User: An arginine on one helix of my target meets both acidic and aromatic side chains of a 63-residue minibinder. The target is mitochondrial octanoyl-[acyl-carrier-protein]:protein N-octanoyltransferase, LIPT2.

Target sequence: MSVTKAAVKAVHLGRISYHSALKIQQQHIQQHLDSSSNIPNTLLLCEHEPVYTIGLRQAPYPPAEEQRLKALGADFCRTNRGGLITFHGPGQLVCYPILNLGCFKKSVRWYVCELERTVIKMCGKFGIKASTSPDTGVWVGDNKICAIGIHCGRYITSHGLALNCNTDMSWFDNIVPCGIVGKGVTSLSQELERDVPPDEAIPKLLEAFTEQFNCTLTYNGSLS

Starting binder: GKVYELYFFDKDGKYIASAVYDESERSVDYTTNEGEILSFNSLEELLDFAEENDIDFTIERIG

In silico complex, binder last:
Amino acid sequence: MSVTKAAVKAVHLGRISYHSALKIQQQHIQQHLDSSSNIPNTLLLCEHEPVYTIGLRQAPYPPAEEQRLKALGADFCRTNRGGLITFHGPGQLVCYPILNLGCFKKSVRWYVCELERTVIKMCGKFGIKASTSPDTGVWVGDNKICAIGIHCGRYITSHGLALNCNTDMSWFDNIVPCGIVGKGVTSLSQELERDVPPDEAIPKLLEAFTEQFNCTLTYNGSLS
Amino acid sequence: GKVYELYFFDKDGKYIASAVYDESERSVDYTTNEGEILSFNSLEELLDFAEENDIDFTIERIG
Repeated sequence: MSVTKAAVKAVHLGRISYHSALKIQQQHIQQHLDSSSNIPNTLLLCEHEPVYTIGLRQAPYPPAEEQRLKALGADFCRTNRGGLITFHGPGQLVCYPILNLGCFKKSVRWYVCELERTVIKMCGKFGIKASTSPDTGVWVGDNKICAIGIHCGRYITSHGLALNCNTDMSWFDNIVPCGIVGKGVTSLSQELERDVPPDEAIPKLLEAFTEQFNCTLTYNGSLS
Repeated sequence: GKVYELYFFDKDGKYIASAVYDESERSVDYTTNEGEILSFNSLEELLDFAEENDIDFTIERIG
């Protein structure tokens, strides 16, 4: 008697606005909530147009700060996430896992740890030694390479991770990311001293996810 | 131990409560926007409470 591995479908959304991605995530969440079974688990892969997002702690970000950041050519979104300000934009691979944890393990703590391990494993496939830190995300030394934060309701996950590939890192110069003073940011391109776009990172991320979550994965684009 | 920050939302997506869970502590407090506190003996009990009441949440490791 064997246990069938959970099936996961990876869907490449291309470059889309942050708001449009929220709507797509909600559509997938609702499918899980409307059904008791047979809904595929999904990894939504995208890049965003330049956007600064803040979470529920809005006091550091008055309207004047919003206006300053918008003047740099980015959108500004006030969101229902934890944490302080961060940036999303071209060259950052965003992955939104919309999973029913009942297909894996009904433990949100386990899930957060598995996402961290997935990113660390993916970095290892590039020859980069990454780790967790007392501060949020996945780090190379004192520099954050991937932001991680999730939403969960009735064990259906959303949000996820944002991995700097060939991101224009100057966008981060305009903020103290997540309010962490004295820490920096990095990217795959910076660590490898070459251009590493999201499309190069996707196969390694999906391989790491498949290994870490012990699942069967299909991709609606080319896997090779 | 690891430390997690959580935010909680009602079925309409309205923010209603928060919690900070430290794995080294034996309990976690669910604090509503009105200042009411419900104490739980574990993160799992808090999340079970959320599930039973159709409360969504975000979670982020902060330590």

How do they fit together?

Reply: The structures and binding effects discussed here are all computed predictions, not measurements. That arginine is target R109, which forms salt bridges with binder E23 and E44 and lies against binder Y4. The binder's last strand runs alongside target I150 to G153, then reaches the target loop from S133 to T136. Its first strand faces the target loops around L56, R57 and G82. Each step is compared with the parent sequence, meaning the best design so far.

User: What does E23→R/F57→Y/R61→L do?

Reply: This variant is predicted to bind far worse. In the parent sequence, binder E23 pairs with target R109, binder F57 rests against target V108 and C152, and binder R61 pairs with target E116. The replacements remove the charges those salt bridges need and add a hydroxyl to the ring. No reliable complex emerges, and this step cannot divide the blame.

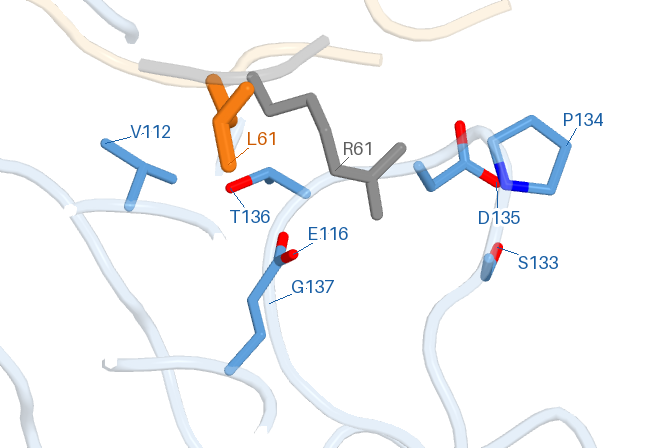
R61→L is shown near target E116 and S133 to G137, with the old side chain gray, the new one orange and target residues blue. These views use one predicted model apiece and draw its polar contacts as dashes; the discussion ignores those that don't recur across predictions.

User: And Y21→R?

Reply: It is predicted to weaken binding. Binder Y21, on the second strand, only grazes target R109, and the variant cannot be placed with confidence. A plausible cause is repulsion between the new arginine and the target's.

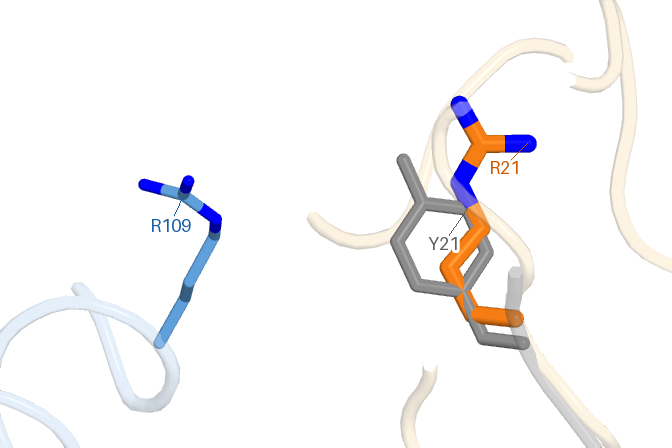
Y21→R is shown beside target R109.

User: What about D56→E?

Reply: The replacement is predicted to be harmless, but brings no gain and is not kept. Binder D56, on the last strand, lies against target H151 and G153. The longer glutamate preserves this and adds a hydrogen bond to H151, so an extra bond need not improve a design.

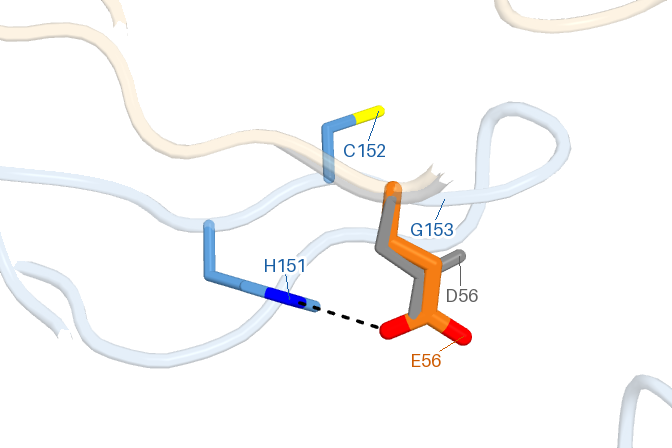
D56→E is shown with target H151, C152 and G153.

User: How does G63→M fare?

Reply: It is expected to reduce affinity. The binder's terminal glycine makes a backbone hydrogen bond with target P134. With methionine there is no trustworthy bound arrangement, so the contacts leave the cause open.

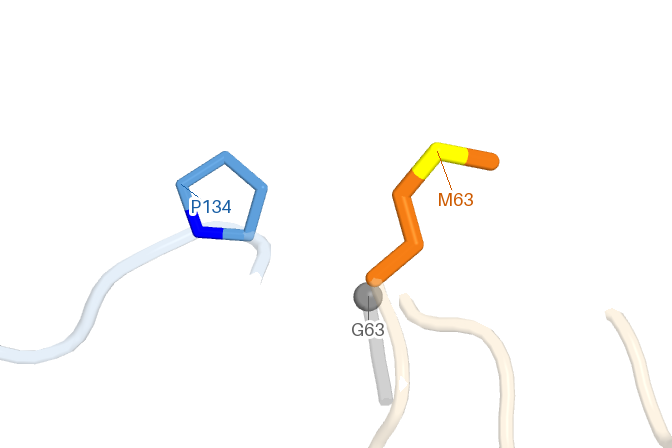
G63→M is shown next to target P134.

User: What happens with F57→V?

Reply: The result is expected to be a much weaker binder. Binder F57 pairs its backbone with target C152 while touching both that residue and V108. The valine variant has no dependable placement. Although valine suits strands, it is probably too short to fill the ring's space.

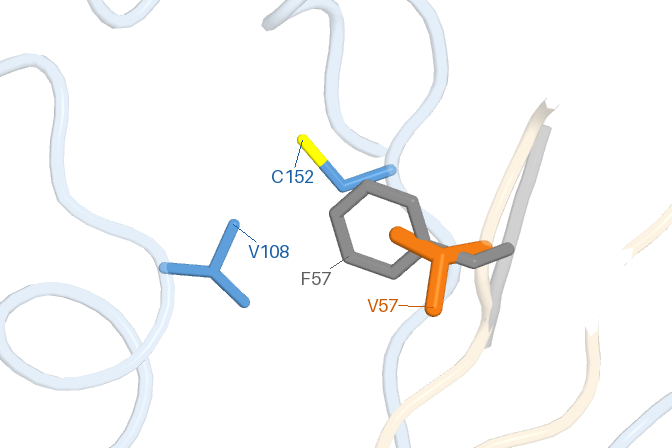
F57→V is shown with target V108 and C152.

User: And Y4→Q/E5→H/G63→I?

Reply: Together they are predicted to be very harmful. The binder gives up the ring that meets target R109, the acid that pairs with target R57, and the glycine by target P134. Any of these could matter, and there is no credible complex to inspect.

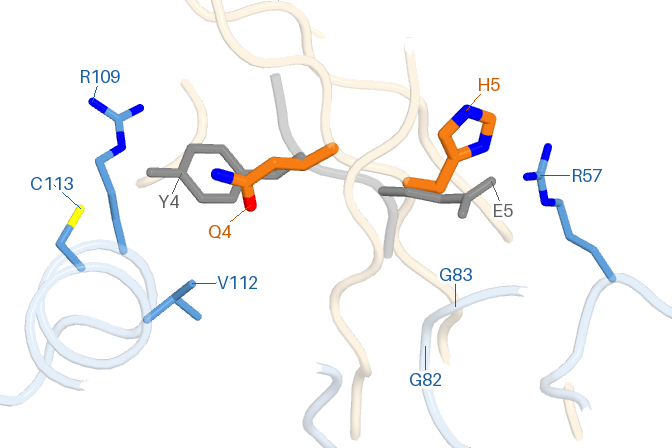
Y4→Q and E5→H are shown with target residues including R57, G82 and R109.

User: What does Y7→E do?

Reply: It is predicted to weaken binding greatly. Binder Y7, on the first strand, covers target L56 and G82. The variant's position is uncertain, but a charged carboxylate is presumably a poor substitute for a broad ring against leucine and glycine.

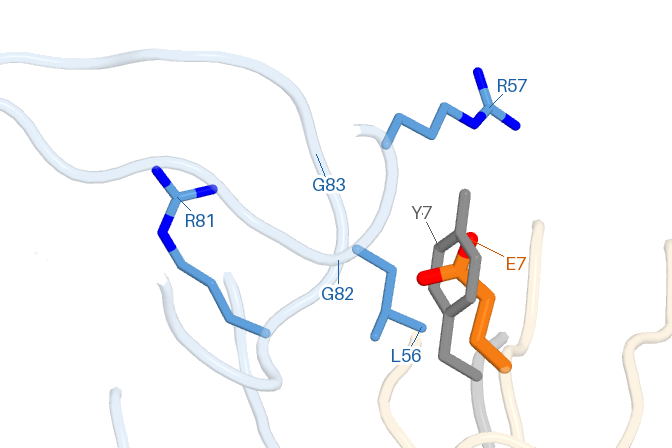
Y7→E is shown among target L56, R57 and R81 to G83.

User: How about E23→I/F57→Q/E60→D?

Reply: This combination is predicted to bind far worse. It removes the acid facing target R109, puts a polar amide where a ring meets target V108, and shortens the side chain that hydrogen-bonds to target T136. No convincing complex results, and the individual effects cannot be separated.

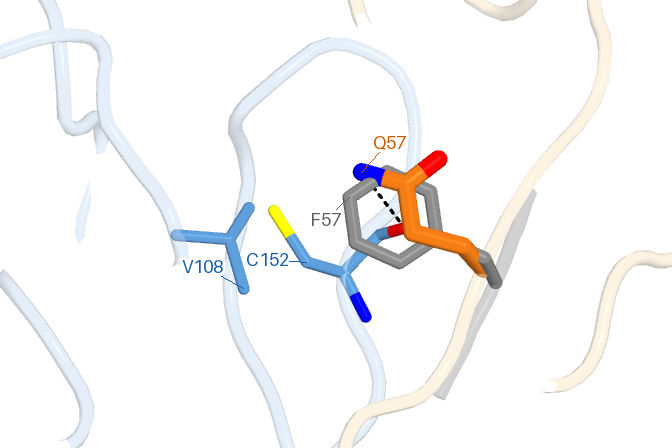
F57→Q is shown beside target V108 and C152.

User: What about F57→Y alone?

Reply: It is expected to enhance affinity greatly, and the variant becomes the parent sequence. Like phenylalanine, tyrosine sits against target V108 and C152 and keeps the backbone bond to C152. Those unchanged contacts do not explain the size of the gain. The same replacement appears in the first step, which suggests that the loss there comes from E23→R, R61→L or both.

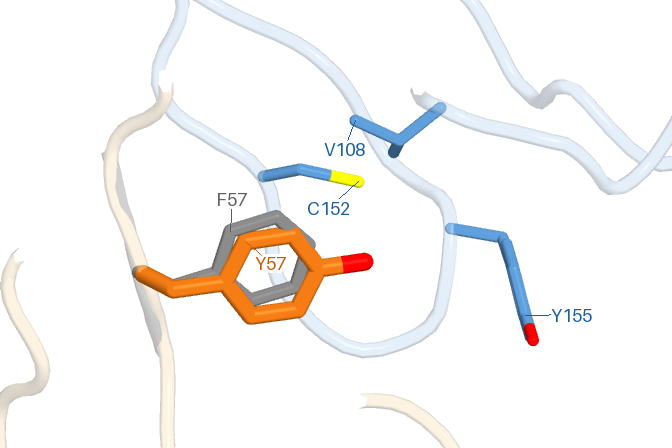
F57→Y is shown with target V108, C152 and Y155.

User: What does I59→W do?

Reply: It is predicted to be very harmful. Binder I59, on the last strand, nestles against target V108 and I150. Tryptophan keeps these and also reaches target R109 and V112, but binder Y4 and Y21 lose their hold on R109. The bulky ring seems to displace its neighbours' interactions, at a cost that new contacts elsewhere do not repay.

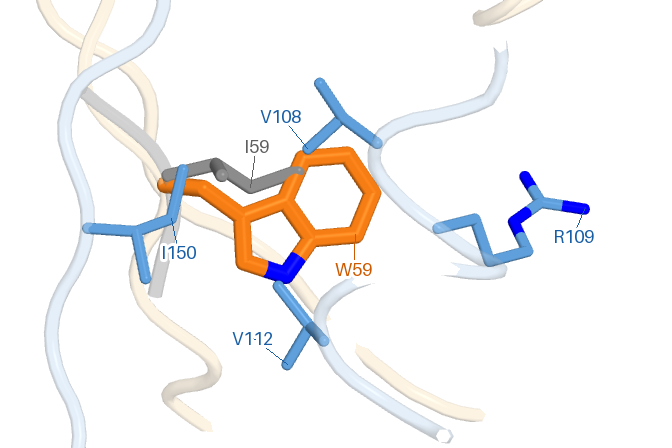
I59→W is shown among target V108, R109, V112 and I150.

User: And Y4→W?

Reply: This one is predicted to strengthen binding and is carried forward with Y57. On the first strand, tyrosine reaches only target R109, whereas tryptophan extends along the helix to V112 and C113. Binder L43 also meets R109, although binder Y21 loses its hydrogen bond to it. The larger ring probably helps by covering more nonpolar surface.

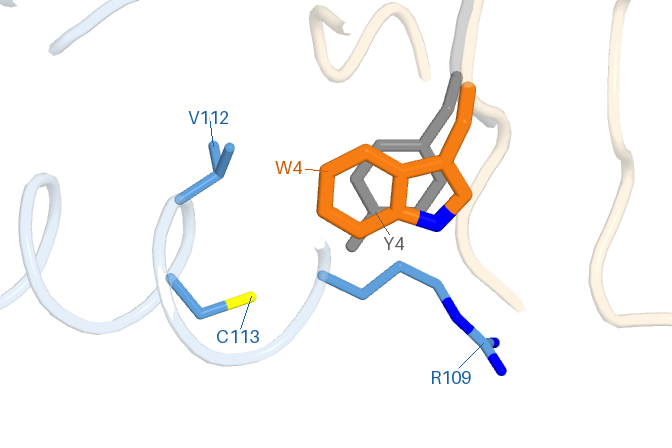
Y4→W is shown against target R109, V112 and C113.

User: How does I62→F fare?

Reply: The variant is expected to be a weaker binder. Near the end of the binder's last strand, either side chain merely brushes target P134, so the contacts do not account for the loss.

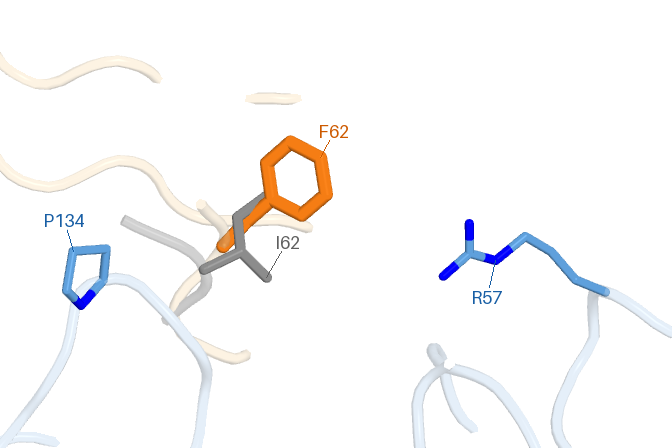
I62→F is shown with target R57 and P134.

User: What about N33→V?

Reply: Predicted binding is about the same, and the parent sequence stays. Neither residue at this binder loop position has a lasting contact with the target. Elsewhere, binder F9 gains target H151 and binder I59 loses its backbone bond to target I150, among other shifts with no evident net effect.

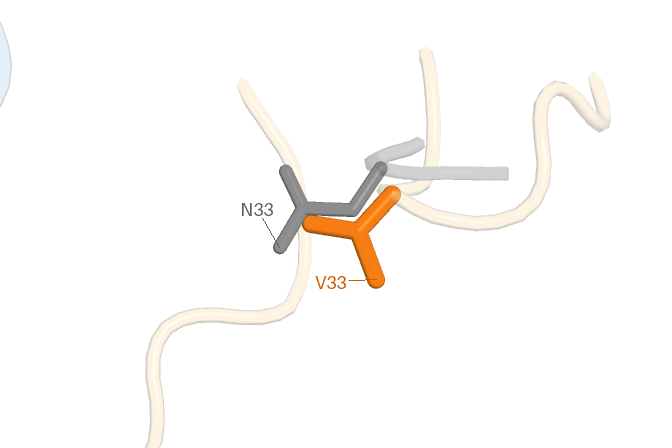
N33→V is shown with no target residue close enough to draw.

User: And K2→F?

Reply: It is predicted to be harmless, without benefit, and is not kept. Binder K2, in the opening loop, touches target C113, while phenylalanine finds no consistent partner. The lysine's contact therefore looks dispensable.

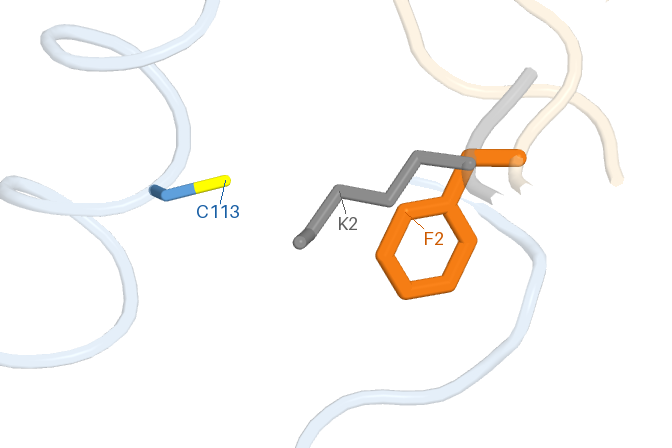
K2→F is shown near target C113.

User: What does Y7→F/D54→V/D56→T do?

Reply: This variant is predicted to bind better and becomes the parent sequence. Binder F7 lies against target L56, R57 and G82, as the parent's tyrosine does, so those contacts need no hydroxyl. Binder D54, in a loop, only skims target R154, and valine there makes no regular contact. Binder T56 stays against target G153 and exchanges the aspartate's packing against H151 for a hydrogen bond.

Binder R61 also gains hydrogen bonds to the backbone of target P134 and T136, while binder I59 loses its backbone bond. Similar shifts accompany the neutral N33→V, and the neutral D56→E also bonds to H151, so no single contact or replacement can take the credit.

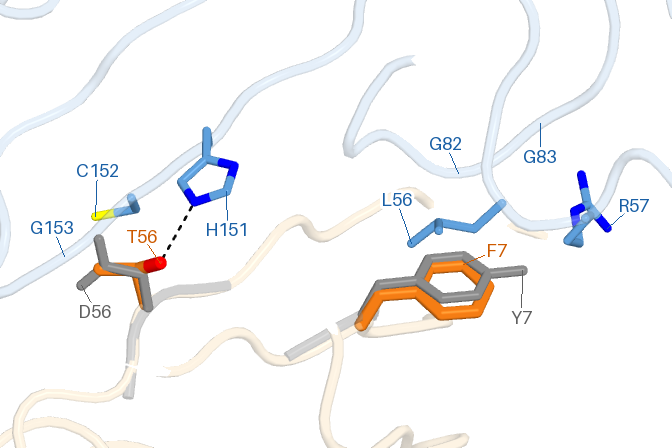
Y7→F and D56→T are shown with target residues including L56, R57, G82, H151 and G153.

User: How about D48→S?

Reply: Affinity is expected to stay about level, so D48 remains. In the parent sequence this residue of the binder's helix makes only glancing contact with target Y155. Serine has no stable contact, and apparently little is lost.

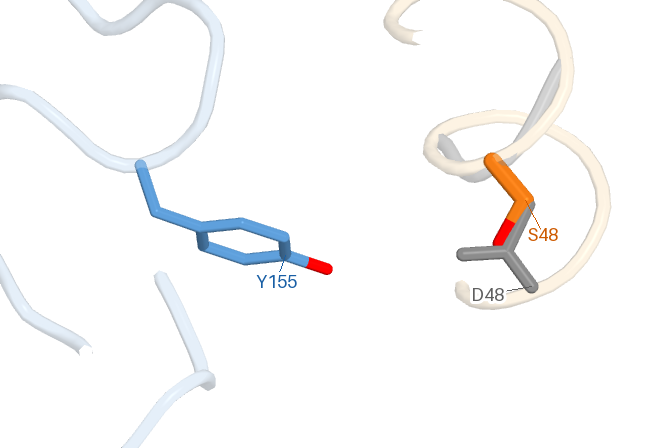
D48→S is shown beside target Y155.

User: And W4→Y/S39→V/G63→R?

Reply: These are expected to reduce affinity sharply. Tyrosine at binder position 4 keeps target R109 but gives up V112 and C113. Binder position 39 has no persistent contact either way, and binder R63 keeps the backbone bond to target P134 while leaning against it. Binder R61 loses some bonds to that loop. Reversing Y4→W probably contributes, but its share is not isolated here.

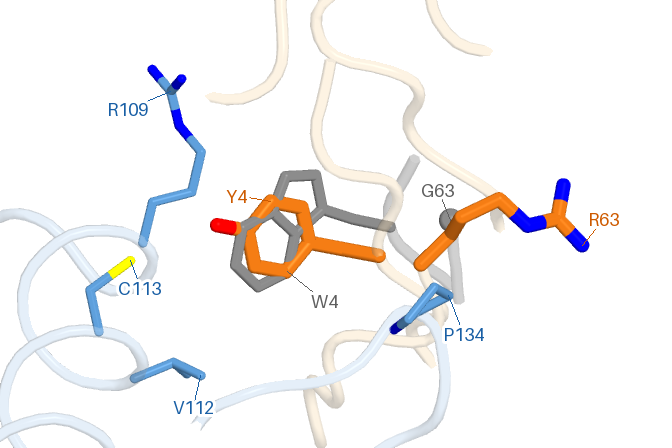
W4→Y and G63→R are shown with target R109, V112, C113 and P134.

User: What happens with R61→A?

Reply: It is predicted to weaken binding greatly. Binder R61 forms a salt bridge with target E116 and hydrogen bonds with target S133, P134 and T136. Alanine scarcely reaches that loop, and binder W4 also loses target C113. Binder K2 takes up a salt bridge with E116 without rescuing the design, which suggests that the arginine's reach and hydrogen bonding matter beyond its charge.

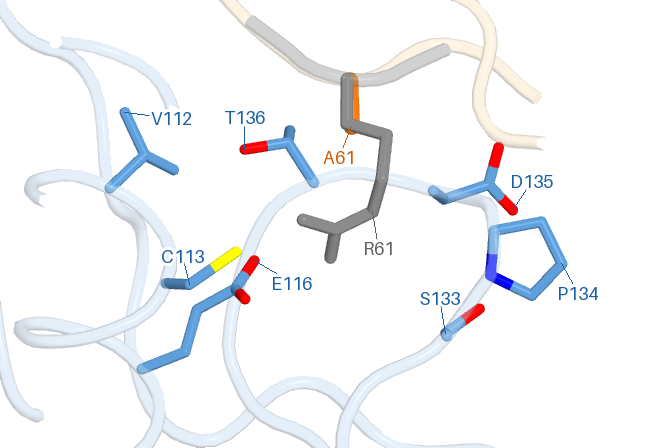
R61→A is shown with target V112, C113, E116 and S133 to T136.

User: Which design ranks highest overall?

Reply: The one carrying Y4→W/Y7→F/D54→V/D56→T/F57→Y. It is expected to be a much stronger binder than the start, and its interface is modelled with confidence.

Final sequence: GKVWELFFFDKDGKYIASAVYDESERSVDYTTNEGEILSFNSLEELLDFAEENVITYTIERIG

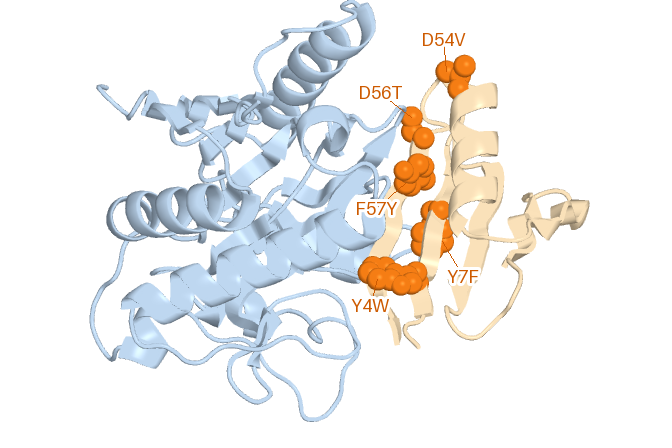
The whole final complex is shown with the target pale blue, the binder pale orange and the side chains that differ from the start as orange spheres.

User: What does this target want from a binder?

Reply: The predictions favor a strand laid along target I150 to G153, with tyrosine at binder position 57 against target V108 and C152, a compact hydrophobe such as isoleucine at 59, and arginine at 61 to join target E116 and the S133 to T136 loop. On the binder's first strand, they favor tryptophan at 4 across target R109, V112 and C113, and an aromatic ring at 7 over target L56 and G82.

The best design also keeps binder E5 opposite target R57, and binder E23 and E44 opposite target R109, though no step isolates these acids. Binder V54 and T56 are supported only together with F7. Binder positions 2, 33 and 48 tolerate the replacements tried.

In the binder, the predictions argue against shrinking 57 or 61, and against an acid at 7, arginine at 21, tryptophan at 59, phenylalanine at 62 or methionine in place of the terminal glycine.